Designing a minibinder against a CheY-like chemotaxis protein

The target is a CheY-like chemotaxis protein from Christiangramia.

Target sequence: MANPKFDRIFIIDDESIINSIQKLFIQEFFPENSLERYDDSSLALDKLTSLGDEVNEVLIFVDLNMPILSGQQLLDKLQESGIHYNVTVYVLTFSNDVEEVEKIRSHPYVRKVIRKPLTKDKLAELDITNS

Starting binder: NSEYENTPEYREYRRKKKKETIAQAKVRLKVGLRWREELRADGKASEMSKKRAELIIMLAEDYLAKQ

Backbone model:
């Protein structure tokens, strides 16, 4: 796949130290983008549902296991909201629960489920980082 | 939501999450150290990439030292 361009890139994980480290790894692959961190999934959802008409392509790295709104619930609510833009989602998880993982993998927005931790090598293997 | 944060369910979630965070920090430290060596050997490595690798190492080390 050719090097796709994203208007907005979101990194959503309730552990702020993990978000900080993930941002640094991801920034290496998207040096021209501003990466938007959210430690609170509800605030992330509010932002994602309020993006203006100029936004066409959104990339999301989202943790599955978060309090209040899980990654699953966030994506379900985002889909229900009827967003106008194209969204590509990579879900990050430690889960060994096959049913849980298969459920989120089947979500229409989800491009791939990545076993945590997200590392530079795992990022290099993604379609969106290969040219 | 402080009431939710006092539940046994939330406490177990936090315990599990902390264990996962420690595991992630350890792996990222190893990867960051390896990346720093690669950048040092690469005559074309950008200063920004070198800075990011150092920050990853520092953040991971600082987190792990507090655990």
């Amino acid at each position: 796949m050719a090097n796709p361009k994203f208007d907005r890139i979101f990194i959503i994980d309730d552990e702020s130290i993990i978000n900080s480290i993930q941002k640094l790894f991801i920034q290496e692959f998207f040096p021209e983008n501003s990466l938007e961190r959210y430690d609170d999934s509800s605030l992330a959802l509010d932002k994602l549902t309020s993006l203006g008409d100029e936004v066409n392509e959104v990339l999301i790295f989202v943790d599955l296991n978060m309090p209040i709104l899980s990654g699953q619930q966030l994506l379900d609510k985002l889909q229900e909201s009827g967003i106008h833009y194209n969204v590509t989602v990579y879900v990050l998880t430690f889960s060994n629960d096959v049913e849980e993982v298969e459920k989120i993998r089947s979500h229409p927005y989800v491009r791939k489920v990545i076993r945590k931790p997200l590392t530079k090598d795992k990022l290099a293997e993604l379609d969106i980082t290969n040219s | 939501n402080s009431e939710y944060e006092n539940t046994p369910e939330y406490r177990e979630y936090r315990r599990k999450k902390k264990k996962e965070t420690i595991a992630q920090a350890k792996v990222r430290l190893k990867v960051g150290l390896r990346w720093r060596e690669e950048l040092r050997a690469d005559g074309k490595a950008s200063e920004m990439s070198k800075k990011r690798a150092e920050l990853i190492i520092m953040l991971a080390e600082d987190y792990l030292a507090k655990q």

Every structure and outcome here is computed, and no affinity has been measured.

Step 1. What happens to affinity with S to A at position 2 and R to Y at position 52 of the binder?

Result: Predicted affinity decreases. Binder S2, in a loop, has no steady contact to lose, but R52, on helix 2, rests against target Q27 and forms a salt bridge with E28. The variant cannot be placed confidently on the target. Losing the charge is a plausible cause, though the edits are not separated. The starting design remains the incumbent.

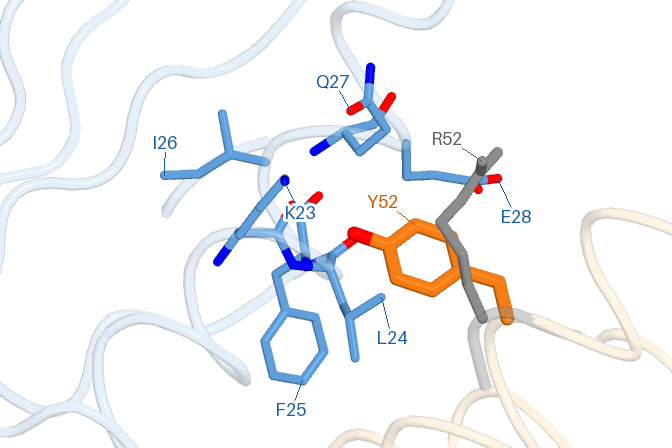
R to Y at position 52, overlaid on the earlier pose near target L24, Q27 and E28, with the old side chain gray, the new one orange and target residues blue. Each close-up shows one of several predicted models, with close polar atoms joined by dashes; the description keeps to bonds found in a majority of the models.

Step 2. Does binding get better or worse with L to F at position 55?

Result: Worse, the prediction says. Binder L55, on helix 2, lies against target L24, and with phenylalanine no reliable pose emerges. Both side chains are hydrophobic, so the trouble may be the bulk and rigidity of the ring. The edit is dropped.

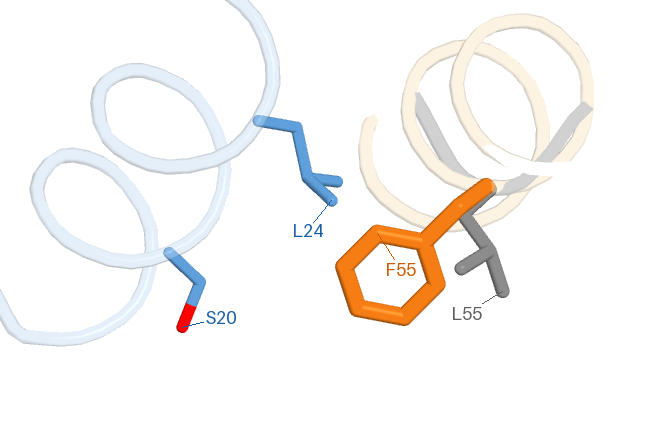
L to F at position 55, overlaid on the earlier pose beside target S20 and L24.

Step 3. How would you characterise the effect of A to I at position 23, V to I at position 27 and L to E at position 55?

Result: Very favourable: predicted binding improves greatly. On binder helix 1, position 23 has no steady contact before or after, and I27 meets target P117 as valine did. Binder E55 still touches target L24, presumably through its carbon stem, while binder I56 gains contact with target I21. These modest shifts do not explain so large a gain, and no single edit can claim it. All three enter the new incumbent.

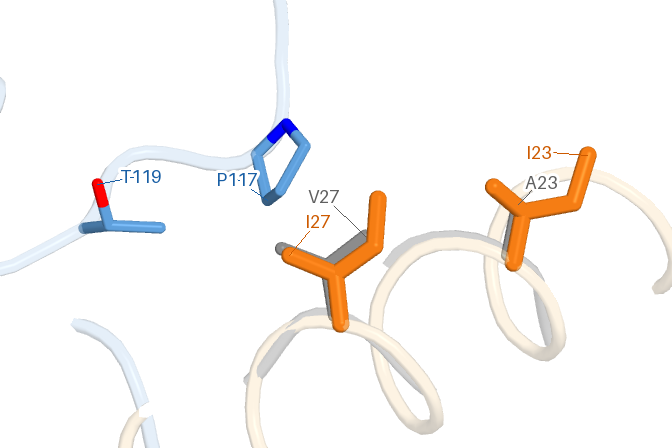
V to I at position 27 and A to I at position 23, with target P117 and T119.

Step 4. What is your verdict on Y to W at position 4 and R to W at position 52: tighter, looser or the same?

Result: Much looser, as modelled. In the incumbent, the binder's loop residue Y4 touches target I68, while R52 lies along target L24, Q27 and E28, pairing with that glutamate. The variant has no dependable pose. Tryptophan cannot form the salt bridge, which again casts suspicion on position 52 without proving the case. Neither edit is kept.

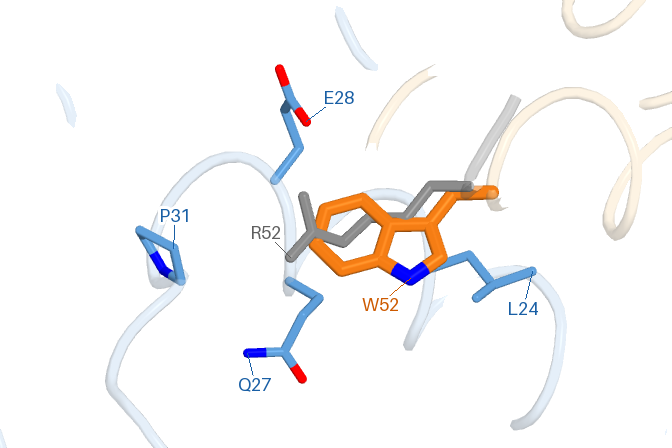
R to W at position 52, with target L24, Q27, E28 and P31.

Step 5. How does affinity respond to Y to V at position 4 and K to H at position 17?

Result: Predicted affinity falls sharply. Binder K17, on helix 1, forms salt bridges with target D13, D14 and D63, despite the like charge of target K116 nearby. Histidine is shorter and mostly neutral, so it probably serves this acidic cluster poorly. Valine also removes the ring that met target I68. With the variant's position uncertain, we cannot divide the blame, and the incumbent stays.

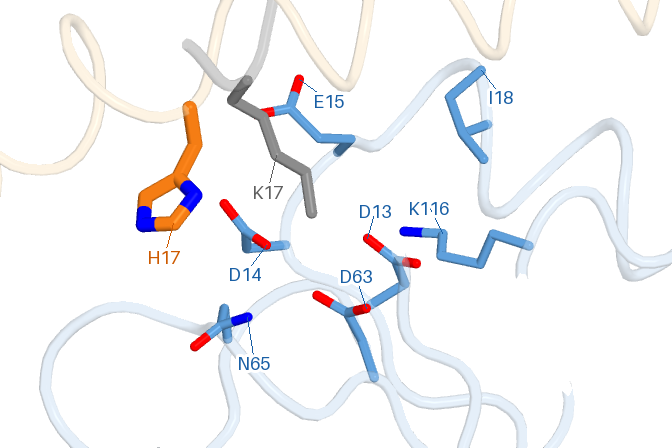
K to H at position 17, with target D13, D14, D63 and K116.

Step 6. Is binding better or worse with Y to L at position 10, E to Y at position 20 and I to R at position 27?

Result: Far worse, by prediction. All three sit on binder helix 1, where Y10 leans on target P67, E20 on F94 and I27 on P117. The variant finds no convincing placement. A smaller side chain at 10, a bulkier one at 20 or a positive charge at 27 could each disturb the fit. All are discarded.

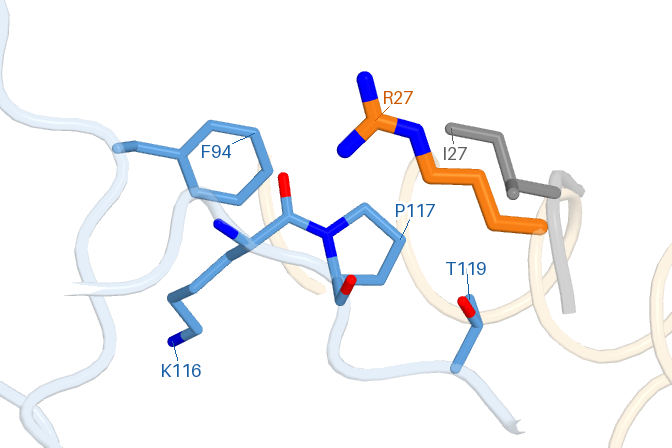
I to R at position 27, overlaid on the earlier pose near target F94, K116, P117 and T119.

Step 7. What effect would you expect from K to L at position 17, T to V at position 21 and W to E at position 35?

Result: Strongly unfavourable: modelled binding suffers badly. Along binder helix 1, K17 pairs with the aspartates, T21 touches target E15 and I18, and W35 covers target F25, E28 and K120. No trustworthy pose remains. Leucine offers the aspartates no charge, valine lacks threonine's hydroxyl, and glutamate trades a broad ring for an acid near target E28. Any of these may contribute, and the incumbent holds.

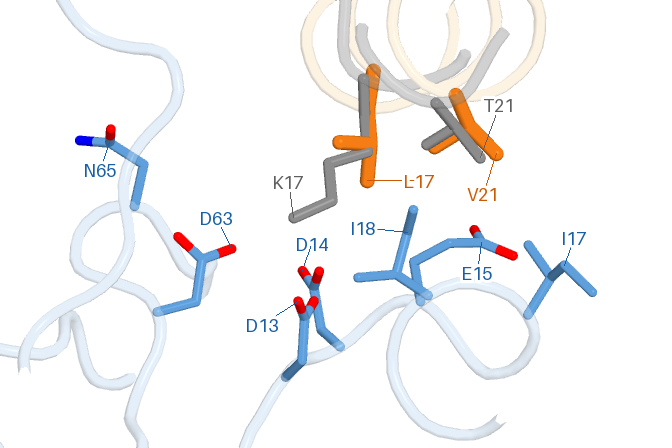
K to L at position 17 and T to V at position 21, with target D13, D14, E15, I18 and D63.

Step 8. Tighter, looser or the same with R to H at position 52 and I to W at position 56?

Result: Much looser, in the prediction. Binder I56, on helix 2, nestles among target I21, L24 and F25, where tryptophan may be too large. Histidine at 52 is unlikely to sustain the bridge to target E28. These remain inferences, since the variant cannot be positioned with confidence. Both edits are set aside.

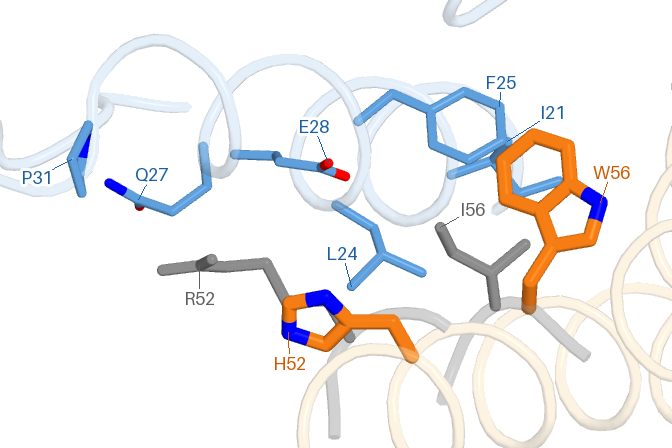
I to W at position 56 and R to H at position 52, with target I21, L24, F25, Q27 and E28.

Step 9. What does Y to E at position 4 do to affinity?

Result: Computed affinity drops steeply. Binder Y4 touches target I68, whereas glutamate makes no lasting contact, and binder Y13 loses its hydrogen bond to the backbone of target N65. This lone edit shows that the loop position matters, probably because a ring suits that nonpolar spot better than a charge does. Tyrosine stays.

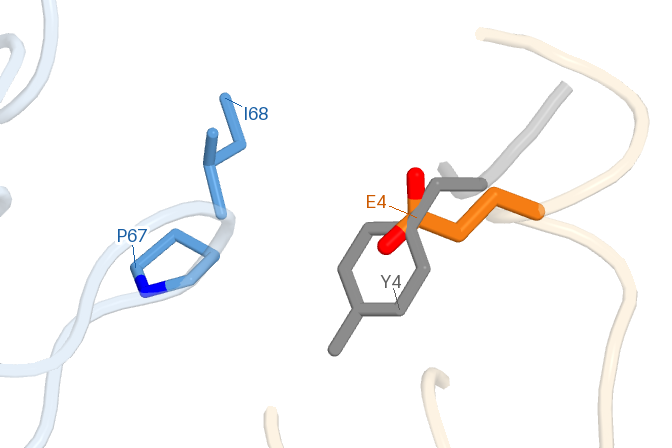
Y to E at position 4, with target P67 and I68.

Step 10. Will binding be better or worse with A to V at position 25?

Result: Better, according to the model. Binder A25, on helix 1, makes no steady contact, but valine reaches target I17, plausibly filling a gap. Binder R28 gains contact with target I18 and stops packing against Q22, binder R52 packs less on target E28, and the bond from binder Y13 to target N65 disappears. Losing that bond therefore need not be costly. V25 joins the incumbent.

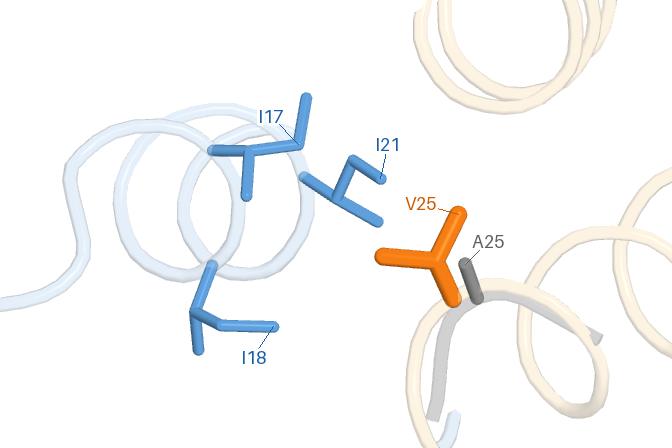
A to V at position 25, with target I17, I18 and I21.

Step 11. How would you describe the effect of K to A at position 19 and R to F at position 28?

Result: Favourable: predicted binding improves. Both lie on binder helix 1, but position 19 has no steady contact either way. Binder R28 lies against target I18, I21, F25 and P117 and hydrogen bonds to Q22. Phenylalanine gives up that bond and I18, keeps the other partners and packs against target Q22 and T119. Binder Y13 also regains its bond to target N65. A ring seems well suited to this largely nonpolar patch, although A19 may contribute. Both edits are carried forward.

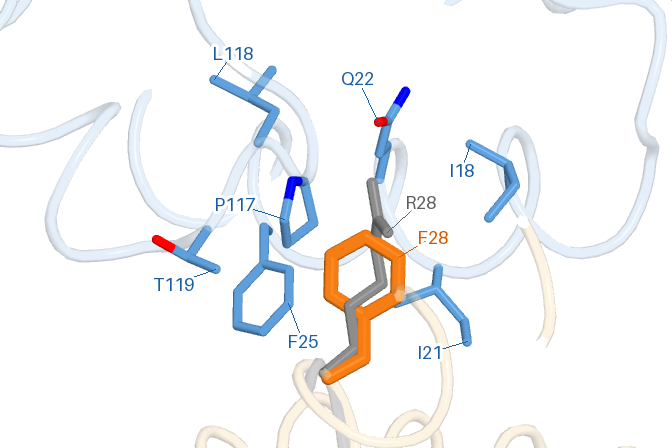
R to F at position 28, with target I21, Q22, F25, P117 and T119.

Step 12. Your verdict on Y to F at position 63: tighter, looser or the same?

Result: About the same, as computed. Either ring on binder helix 2 rests against target I17, suggesting that the hydroxyl adds little. The incumbent keeps Y63.

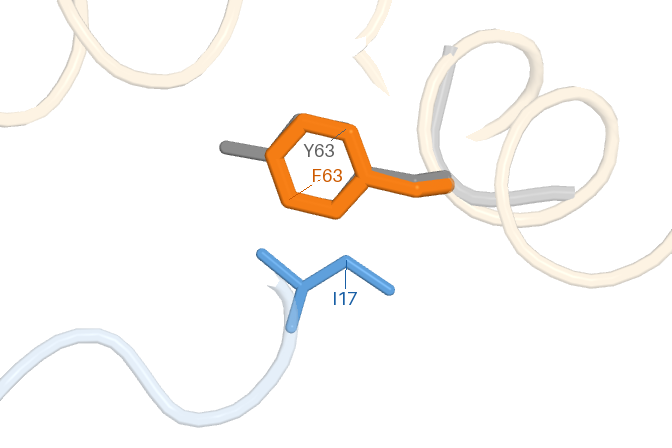
Y to F at position 63, with target I17.

Step 13. How is affinity affected by V to N at position 25?

Result: There is no discernible change in predicted affinity. Binder V25 sits against target I17, while asparagine only grazes I17, I18 and I21. The earlier gain over alanine may thus reflect size more than hydrophobicity, though the contacts do not settle this. Valine is retained.

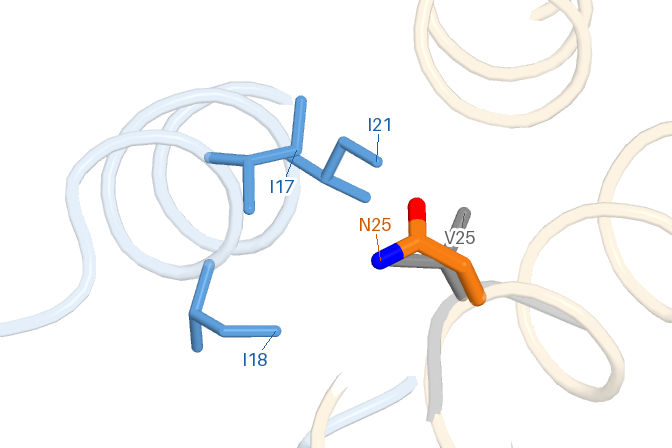
V to N at position 25, with target I17, I18 and I21.

Step 14. Better or worse with Y to W at position 4, Q to M at position 24 and V to I at position 25?

Result: Neither, the prediction suggests. Binder Y4 now touches target P67 and I68, and tryptophan keeps only P67. On helix 1, binder M24 meets target I18, F94, K116 and P117 just as glutamine does, and binder I25 adds target I18 to I17. Small effects could cancel, but W4 appears tolerable here, pointing further towards W52 as the problem in step 4. The incumbent is unchanged.

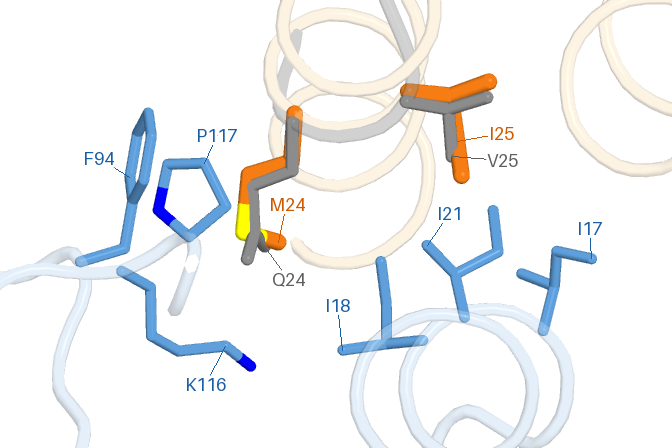
Q to M at position 24 and V to I at position 25, with target I17, I18, F94, K116 and P117.

Step 15. What do you make of F to R at position 28, A to K at position 41 and R to K at position 52?

Result: Unfavourable: predicted binding suffers. Binder R28 recovers its hydrogen bond to target Q22 but loses the packing on Q22 and T119. Position 41, on helix 1, makes no steady contact as either residue. Binder K52 preserves the salt bridge to target E28 without arginine's packing along L24, Q27 and E28. Reduced packing at either site may explain the decline. None of the edits is adopted.

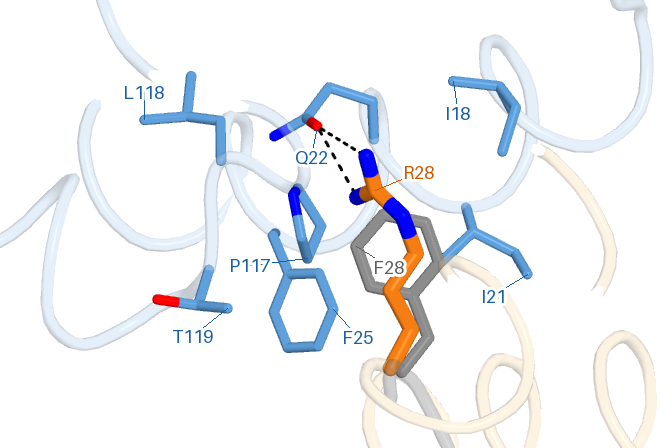
F to R at position 28, with target I21, Q22, F25, P117 and T119.

Step 16. Tighter, looser or the same with K to H at position 17, Q to Y at position 24 and W to E at position 35?

Result: Much looser, as predicted. Binder H17 loses lysine's salt bridges and its bond to the target N65 backbone, and binder E35 merely brushes target F25 and K120. Binder Y24 keeps glutamine's partners and adds a hydrogen bond to target Q22. Elsewhere, binder Y13 releases target D14, and binder F28 leaves target T119. The losses at 17 and 35 are the likeliest causes. The incumbent stands.

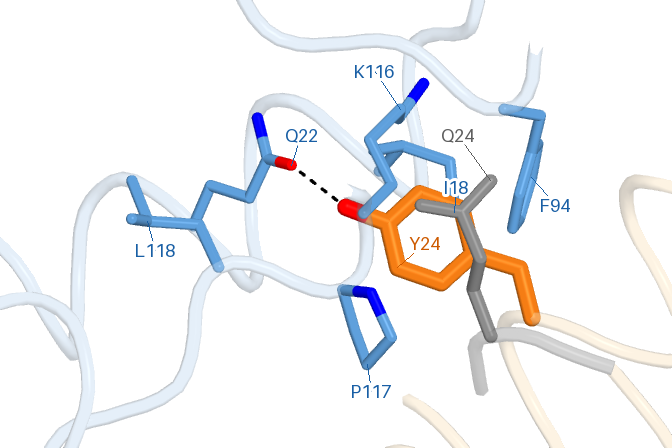
Q to Y at position 24, with target I18, Q22, F94, K116 and P117.

The best design is the incumbent from step 11, which carries A19, I23, V25, I27, F28 and E55. It has a confidently modelled interface and is predicted to bind far better than the start.

Final binder: NSEYENTPEYREYRRKKKAETIIQVKIFLKVGLRWREELRADGKASEMSKKRAEEIIMLAEDYLAKQ

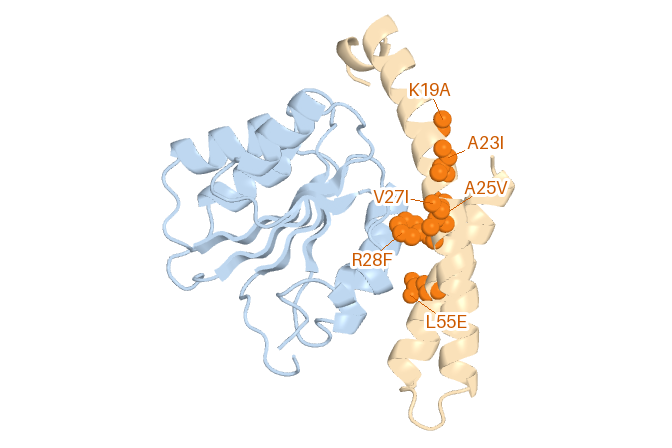
The final complex, with the target pale blue, the binder pale orange and the side chains that differ from the start as orange spheres.

So what does this target want from a binder? The predictions favour positive charges facing its acids: binder K17 at target D13, D14 and D63, the unedited binder R14 at target D14 and E15, and binder R52 at target E28. Every variant replacing K17 or R52 fares worse, though always with other edits alongside.

Between these sites, they favour nonpolar packing on target I21, L24, F25 and P117, supplied by binder I27, F28 and I56, with W35 covering target F25 and K120. Near target P67 and I68, they favour aromatic rings such as binder Y4 and Y10. Binder position 25 prefers something larger than alanine beside target I17, while 63 accepts tyrosine or phenylalanine. Binder I23, which touches target F94 in the final model, arrives with I27 and E55 in the largest predicted gain, so the three are best kept together.

The clearest things to avoid are glutamate at binder position 4 and phenylalanine at 55, each unfavourable on its own. Combined edits also warn against removing the charge at 17, putting a ring at 52, enlarging 56 to tryptophan or replacing W35 with an acid.